# Shaping a nanobody against acylphosphatase

Target, acylphosphatase: MGIPDIRMLISVEFEVFGHVQGCYFTKYTRDLCTKAGIKGWVKNSKQGTIIGKIQGPKEEVNRMIDWLSKEGSPGCQIEKCILQNTTTLNRLDYKDFAIRF

Starting nanobody: EVQLVESGGGVVQPGRSLRLSCAASGFTIRGFNMHWVRQAPGKGLEWIGNIDPFGDTDYNPSLKSLVTISRDDSTNTLYLQMNSLRAEDTAIYYCARALLVVTRGGSRDIFDYWGKGTLVTVSS

Computed backbone of the complex, before any changes:
Amino acid sequence: MGIPDIRMLISVEFEVFGHVQGCYFTKYTRDLCTKAGIKGWVKNSKQGTIIGKIQGPKEEVNRMIDWLSKEGSPGCQIEKCILQNTTTLNRLDYKDFAIRF
Amino acid sequence: EVQLVESGGGVVQPGRSLRLSCAASGFTIRGFNMHWVRQAPGKGLEWIGNIDPFGDTDYNPSLKSLVTISRDDSTNTLYLQMNSLRAEDTAIYYCARALLVVTRGGSRDIFDYWGKGTLVTVSS
């Protein structure tokens, strides 16, 4: 039995499907991640989805995943959120959270 | 290209143990929920269990005492250890990669890549 490490840093890639572009989704994502200390990036994809990568303490990242999958920005309609490439990190790969174009 | 290749199947006597391997390429196995599933002759698919990116495992309750799933990240390989094999364990054994899909109704795995399978025959 190991000692739990609640400060574990994780990295997750996400893609949000639905009516999710044109409703400030990326701006809300950046603002929420910045406030939570989560680093990474988000963008509108050419396929009409929101894609990105979030890194930070596991608890905060999981809270952000809940928002990405269930709530989203006002006026959006989320169908689903696909997660992949989940891993633990020794250090964050980004200094901030940025919207990419 | 994502590939999953199972190995270690063959003919074994009842009561023996067997370890199956699943070599993954084209992706990092640790980043995904990885599953073992089997199909006995003339039957449907039976879920055996999984391992998540954090190393936590979950098993089909009917098989829990007989199987162990593990992963070697350095070789990008998933394992299935089977003990006390019985004739009803004769099946094609598959490994599968899952994507985690989150909706308002909850989370579920969707299998997006499967191996071609390895046959295990338990016979005296």

The site centres on the target's mostly strand segment from Glu79 to Thr88, with Ser69 and Lys70 toward one end and Met8, Ile10 and Lys58 toward the other. The nanobody meets it with three loops, CDR1, CDR2 and CDR3. Numbering is sequential along each chain, not an antibody scheme.

All structures and binding outcomes here are computed, not measured. Each round makes substitutions in the reference, the best binder so far, and is compared with it.

## The loops along the target's strands

Problem 1. With G31Q in CDR1 and R104K in CDR3, is the binder predicted to become less sticky?

Solution. Yes, less sticky. In the reference, Gly31 makes backbone hydrogen bonds with target Asn85 and Thr86, while binder Arg104 bonds to the backbone of target Lys70. The variant cannot be placed reliably, and either substitution could be responsible.

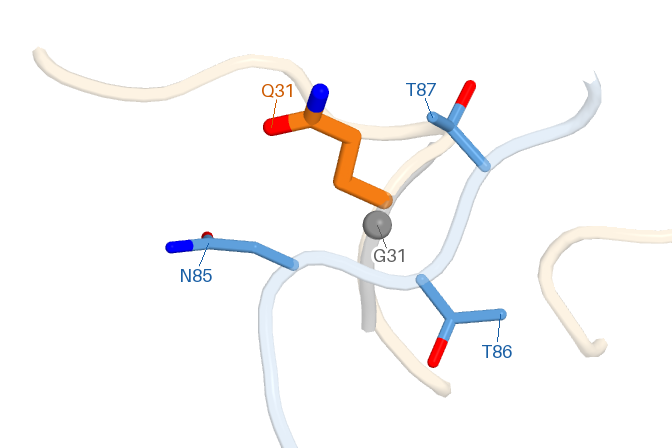
G31Q, with the old side chain gray, the new one orange, and target Asn85, Thr86 and Thr87 blue. Throughout, dashed lines are the polar contacts of just the one model drawn; a bond that most other predictions lack is treated as absent in the text.

Problem 2. Tag the prediction for G31S with CDR2's T57V: better, worse or tie?

Solution. Tie. Binder Ser31 keeps the backbone bond to target Thr86 and now rests against Asn85 instead of bonding to it, so a small side chain appears to fit. Binder position 57 makes no lasting contact either way.

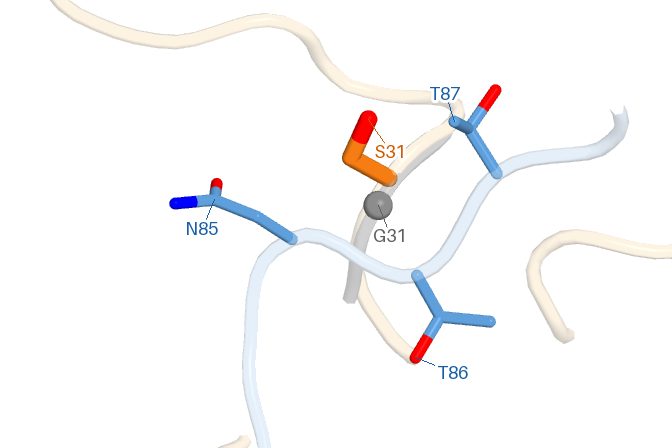
G31S beside target Asn85, Thr86 and Thr87.

Problem 3. Do V102I and T103R in CDR3 make the modelled association less stable?

Solution. No, stability is about the same. Like valine, binder Ile102 packs against target Ser69 and Leu83 and pairs its backbone with Cys81. Binder Arg103 still lies against target Lys80, despite bringing positive charges together.

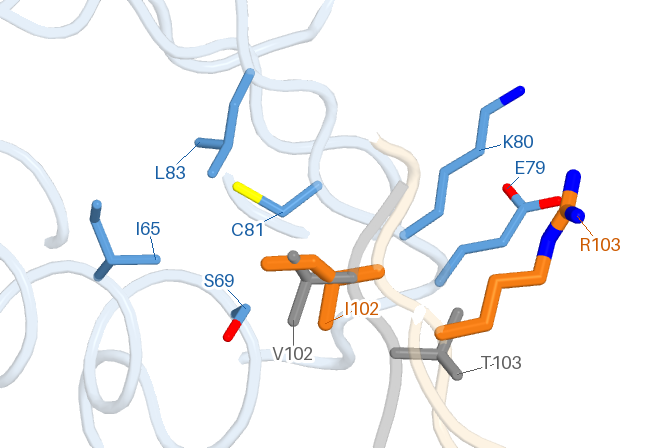
V102I and T103R near target Ser69, Lys80, Cys81 and Leu83.

Problem 4. Good or bad for predicted binding: F32M in CDR1 with P53A in CDR2?

Solution. Bad. The reference sets Phe32 against target Asn85 and its Pro53 against target Thr86; the variant has no dependable pose. Losing the flat aromatic ring or proline's rigidity may loosen this patch.

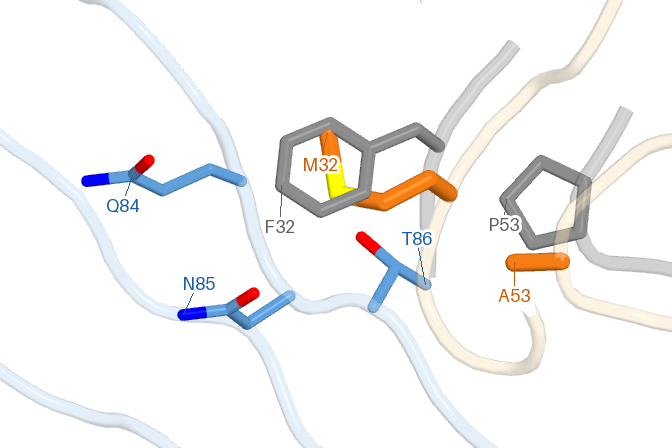
F32M and P53A near target Gln84, Asn85 and Thr86.

Problem 5. With G31S and P53L, is the binder expected to be less sticky?

Solution. Yes, less sticky, and its placement is uncertain. Since G31S is tolerated in round 2, suspicion falls on P53L, which puts a larger, more flexible residue where proline meets target Thr86.

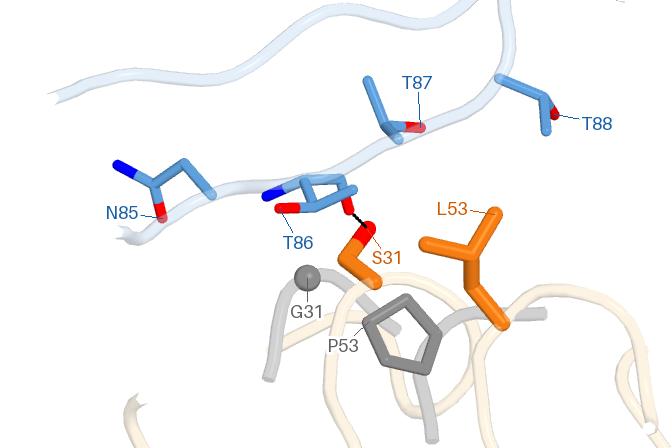
G31S and P53L along target Asn85 to Thr88.

Problem 6. Is F32Q with V102F predicted to be better, worse or tied?

Solution. Worse. Glutamine removes the binder's ring beside target Asn85, and phenylalanine may be too bulky where valine fits against target Ser69 and Leu83. Without a trustworthy pose, both explanations remain inferences.

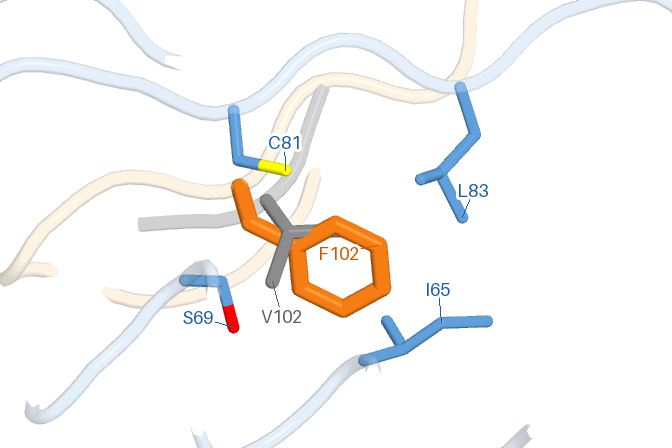
V102F among target Ile65, Ser69, Cys81 and Leu83.

Problem 7. Do F32L and V101G destabilize the modelled association?

Solution. Yes, greatly, and no convincing pose emerges. Binder Val101 lies against target Lys80 in the reference. Glycine removes that side chain and may slacken CDR3 between its backbone bonds, though losing binder Phe32 could also contribute.

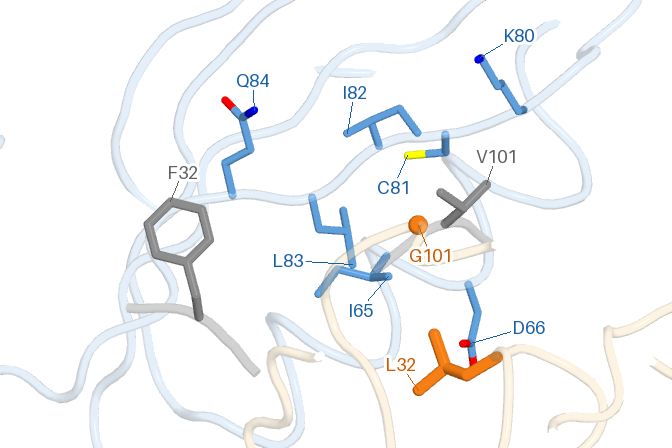
V101G and F32L with target Lys80 to Gln84.

Problem 8. Good or bad for computed binding: F54L in CDR2 with L100R in CDR3?

Solution. Bad. Binder Phe54 nestles among target Met8, Ile10, Lys58, Thr86 and Thr88, while binder Leu100 touches target Leu83 and bonds to its backbone. The new contacts are uncertain, but leucine may underfill the first patch, and charged arginine may suit the second poorly.

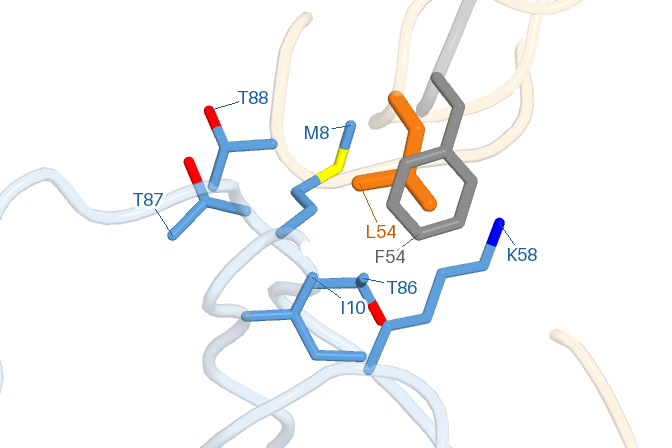
F54L among target Met8, Ile10, Lys58, Thr86 and Thr88.

Problem 9. With L100M and V102E, does predicted stickiness fall?

Solution. Yes, sharply. Both original binder residues press on target Leu83, and the variant finds no reliable placement. Burying glutamate's charge against that greasy side chain is a plausible cost, although methionine's effect is not separated.

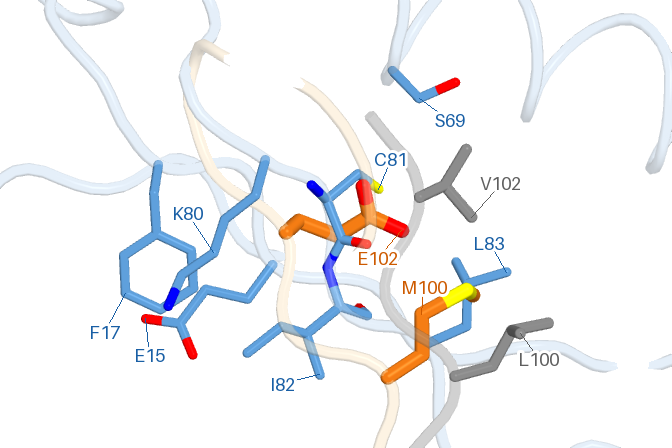
V102E and L100M laid onto the earlier design's pose, near target Ser69, Cys81 and Leu83.

Problem 10. Tag the prediction for G31Y alone: better, worse or tie?

Solution. Worse, with no settled pose. Binder Gly31 lies backbone to backbone with target Asn85 and Thr86, an approach that probably leaves room for serine but not for a large ring.

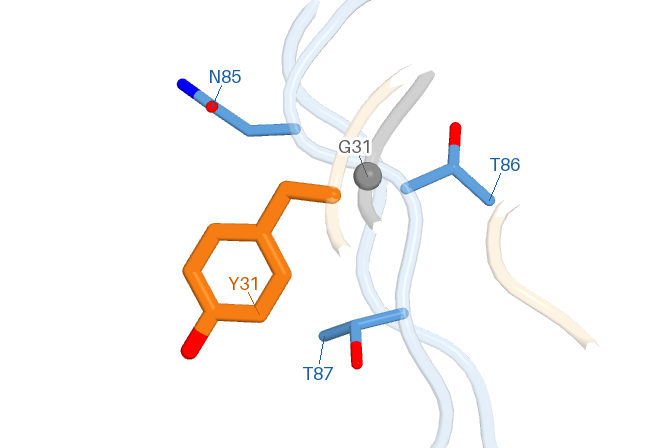
G31Y beside target Asn85, Thr86 and Thr87.

## The rim of the interface

Problem 11. Does R104Q make the computed association less stable?

Solution. No, it is about the same. Binder Gln104 keeps the hydrogen bond to the backbone of target Lys70 and also packs against that residue, suggesting that positive charge is unnecessary here. The starting design remains the reference.

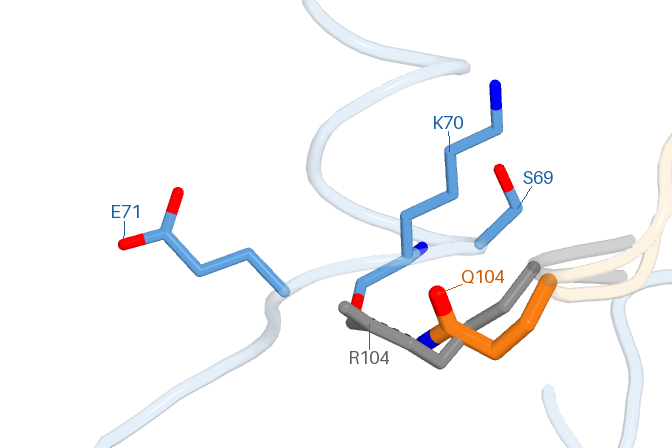
R104Q near target Ser69, Lys70 and Glu71.

Problem 12. Good or bad for predicted binding: R30S in CDR1 with D56V in CDR2?

Solution. Good, and both enter the reference. Binder Arg30 grazes target Thr86 and Thr88, whereas serine brushes only Thr86. Binder position 56 has no steady contact before or after. Elsewhere, binder Arg104 gains packing against target Lys70. Two peripheral charges disappear, but the local contacts do not explain the gain.

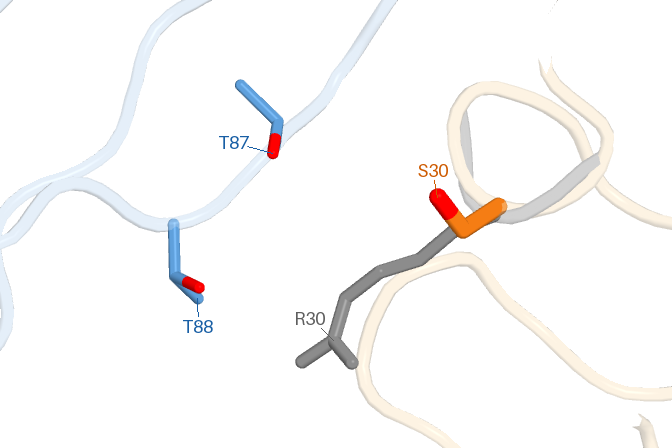
R30S near target Thr87 and Thr88.

Problem 13. With T103D, is the binder expected to become less sticky?

Solution. No, about equally sticky, so threonine stays. Binder Asp103 still rests on target Lys80, while binder Arg104 loses its packing against target Lys70. An opposite charge beside Lys80 brings no net benefit.

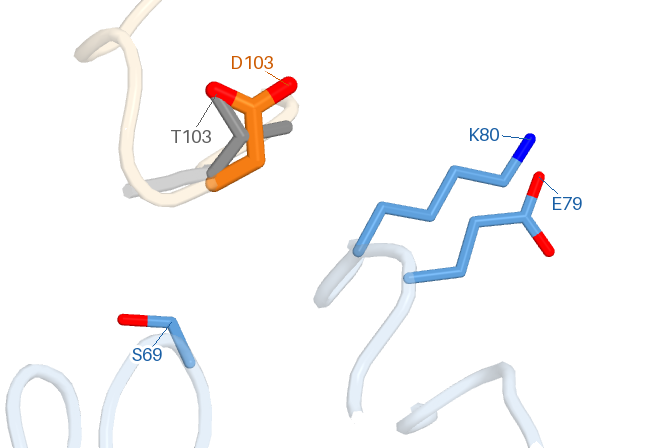
T103D near target Ser69, Glu79 and Lys80.

Problem 14. Is G31A with N33G, both in CDR1, predicted to be better, worse or tied?

Solution. Better, and both are carried forward. Binder Ala31 keeps the backbone bond to target Thr86 and trades the one to Asn85 for packing. Binder position 33 has no lasting contact in either form. Serine makes the same contacts as alanine in round 2 and only ties, so the credit cannot simply go to that packing.

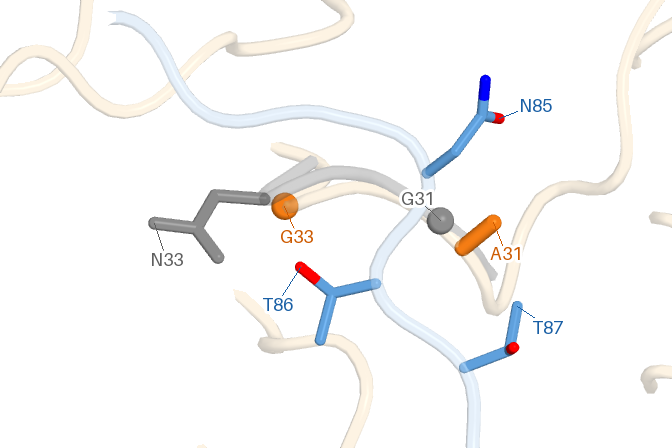
G31A and N33G with target Asn85, Thr86 and Thr87.

Problem 15. Does R108Y in CDR3 make the modelled association less stable?

Solution. No, it becomes more stable, and Tyr108 joins the reference. Neither side chain steadily touches the target, so contacts offer no explanation. An effect on the loop's shape or charge is possible.

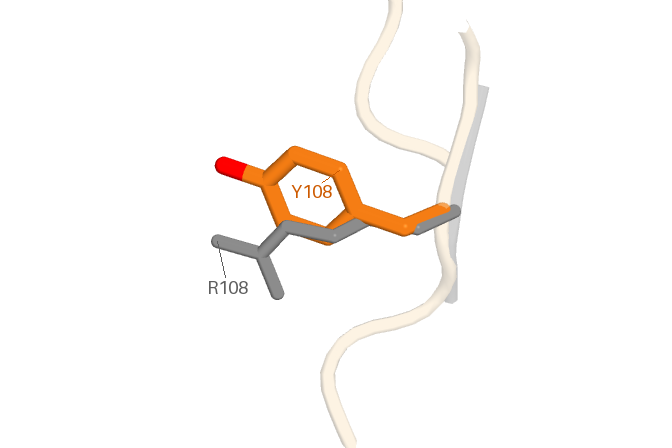
R108Y, with no target residue close enough to draw.

## The surface from target Ile82 to Thr88

Problem 16. Good or bad for predicted binding: L99I in CDR3?

Solution. Very bad. Binder Leu99 packs against target Ile82, whereas isoleucine only skims Ile82, Leu83 and Gln84. The two side chains are equal in size, but isoleucine branches nearer the backbone, which probably spoils the fit.

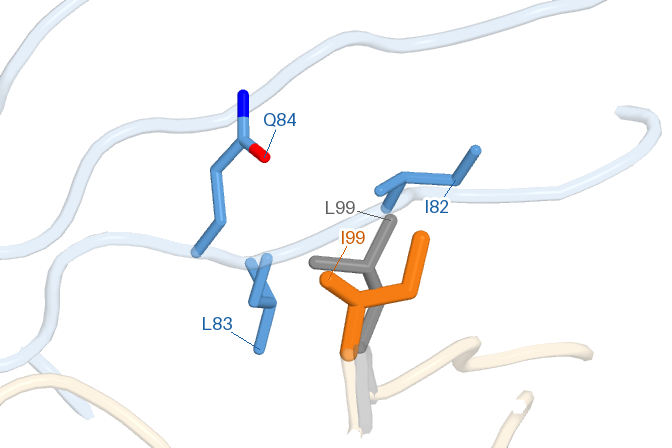
L99I beside target Ile82, Leu83 and Gln84.

Problem 17. With F32V and F54P, does the modelled binder become less sticky?

Solution. Yes, far less sticky. In the reference, Phe32 now covers target Gln84 and Asn85, and binder Phe54 fills the patch around target Met8 and Ile10. The variant lacks both aromatic rings and has no credible pose; proline may also distort CDR2.

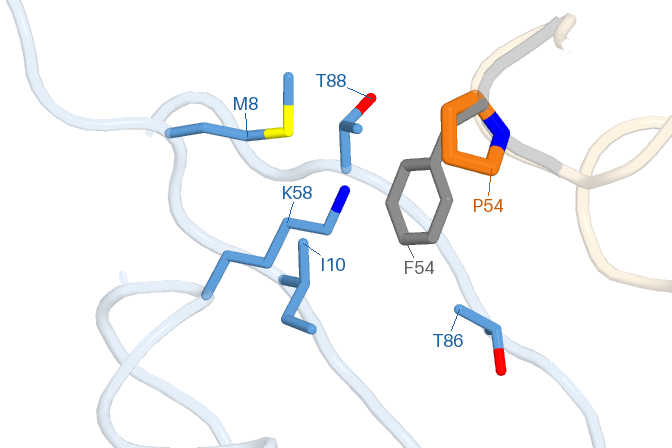
F54P laid onto the earlier design's pose, among target Met8, Ile10, Lys58, Thr86 and Thr88.

## The whole interface

The best design comes from round 15 and carries R30S, G31A, N33G, D56V and R108Y. It is predicted to bind far better than the start, with moderate confidence in its modelled interface.

Final nanobody: EVQLVESGGGVVQPGRSLRLSCAASGFTISAFGMHWVRQAPGKGLEWIGNIDPFGVTDYNPSLKSLVTISRDDSTNTLYLQMNSLRAEDTAIYYCARALLVVTRGGSYDIFDYWGKGTLVTVSS

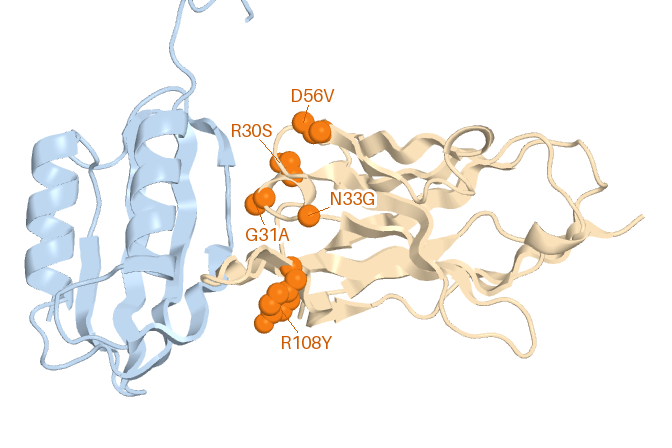
The final complex, with the target pale blue, the binder pale orange, and side chains that differ from the start as orange spheres.

The predictions favor a binder that pairs its backbone with the target's: position 31 with target Thr86, 100 with target Leu83, and 102 with target Cys81. They favor a small residue at binder position 31, leucine at 99, and valine or isoleucine at 102. Binder Phe32, Pro53, Phe54, Leu100 and Val101 supply nonpolar packing and appear worth keeping, though each is tested only in paired substitutions.

Binder position 103 tolerates either charge, and 104 accepts neutral glutamine. The predicted gains come from the periphery, with uncharged residues at 30, 56 and 108 and the pairing of Ala31 with Gly33. The predictions discourage bulk at 31 and isoleucine at 99 and, less directly, charge at 100 or 102, a large ring at 102, glycine at 101, and the loss of either interface phenylalanine.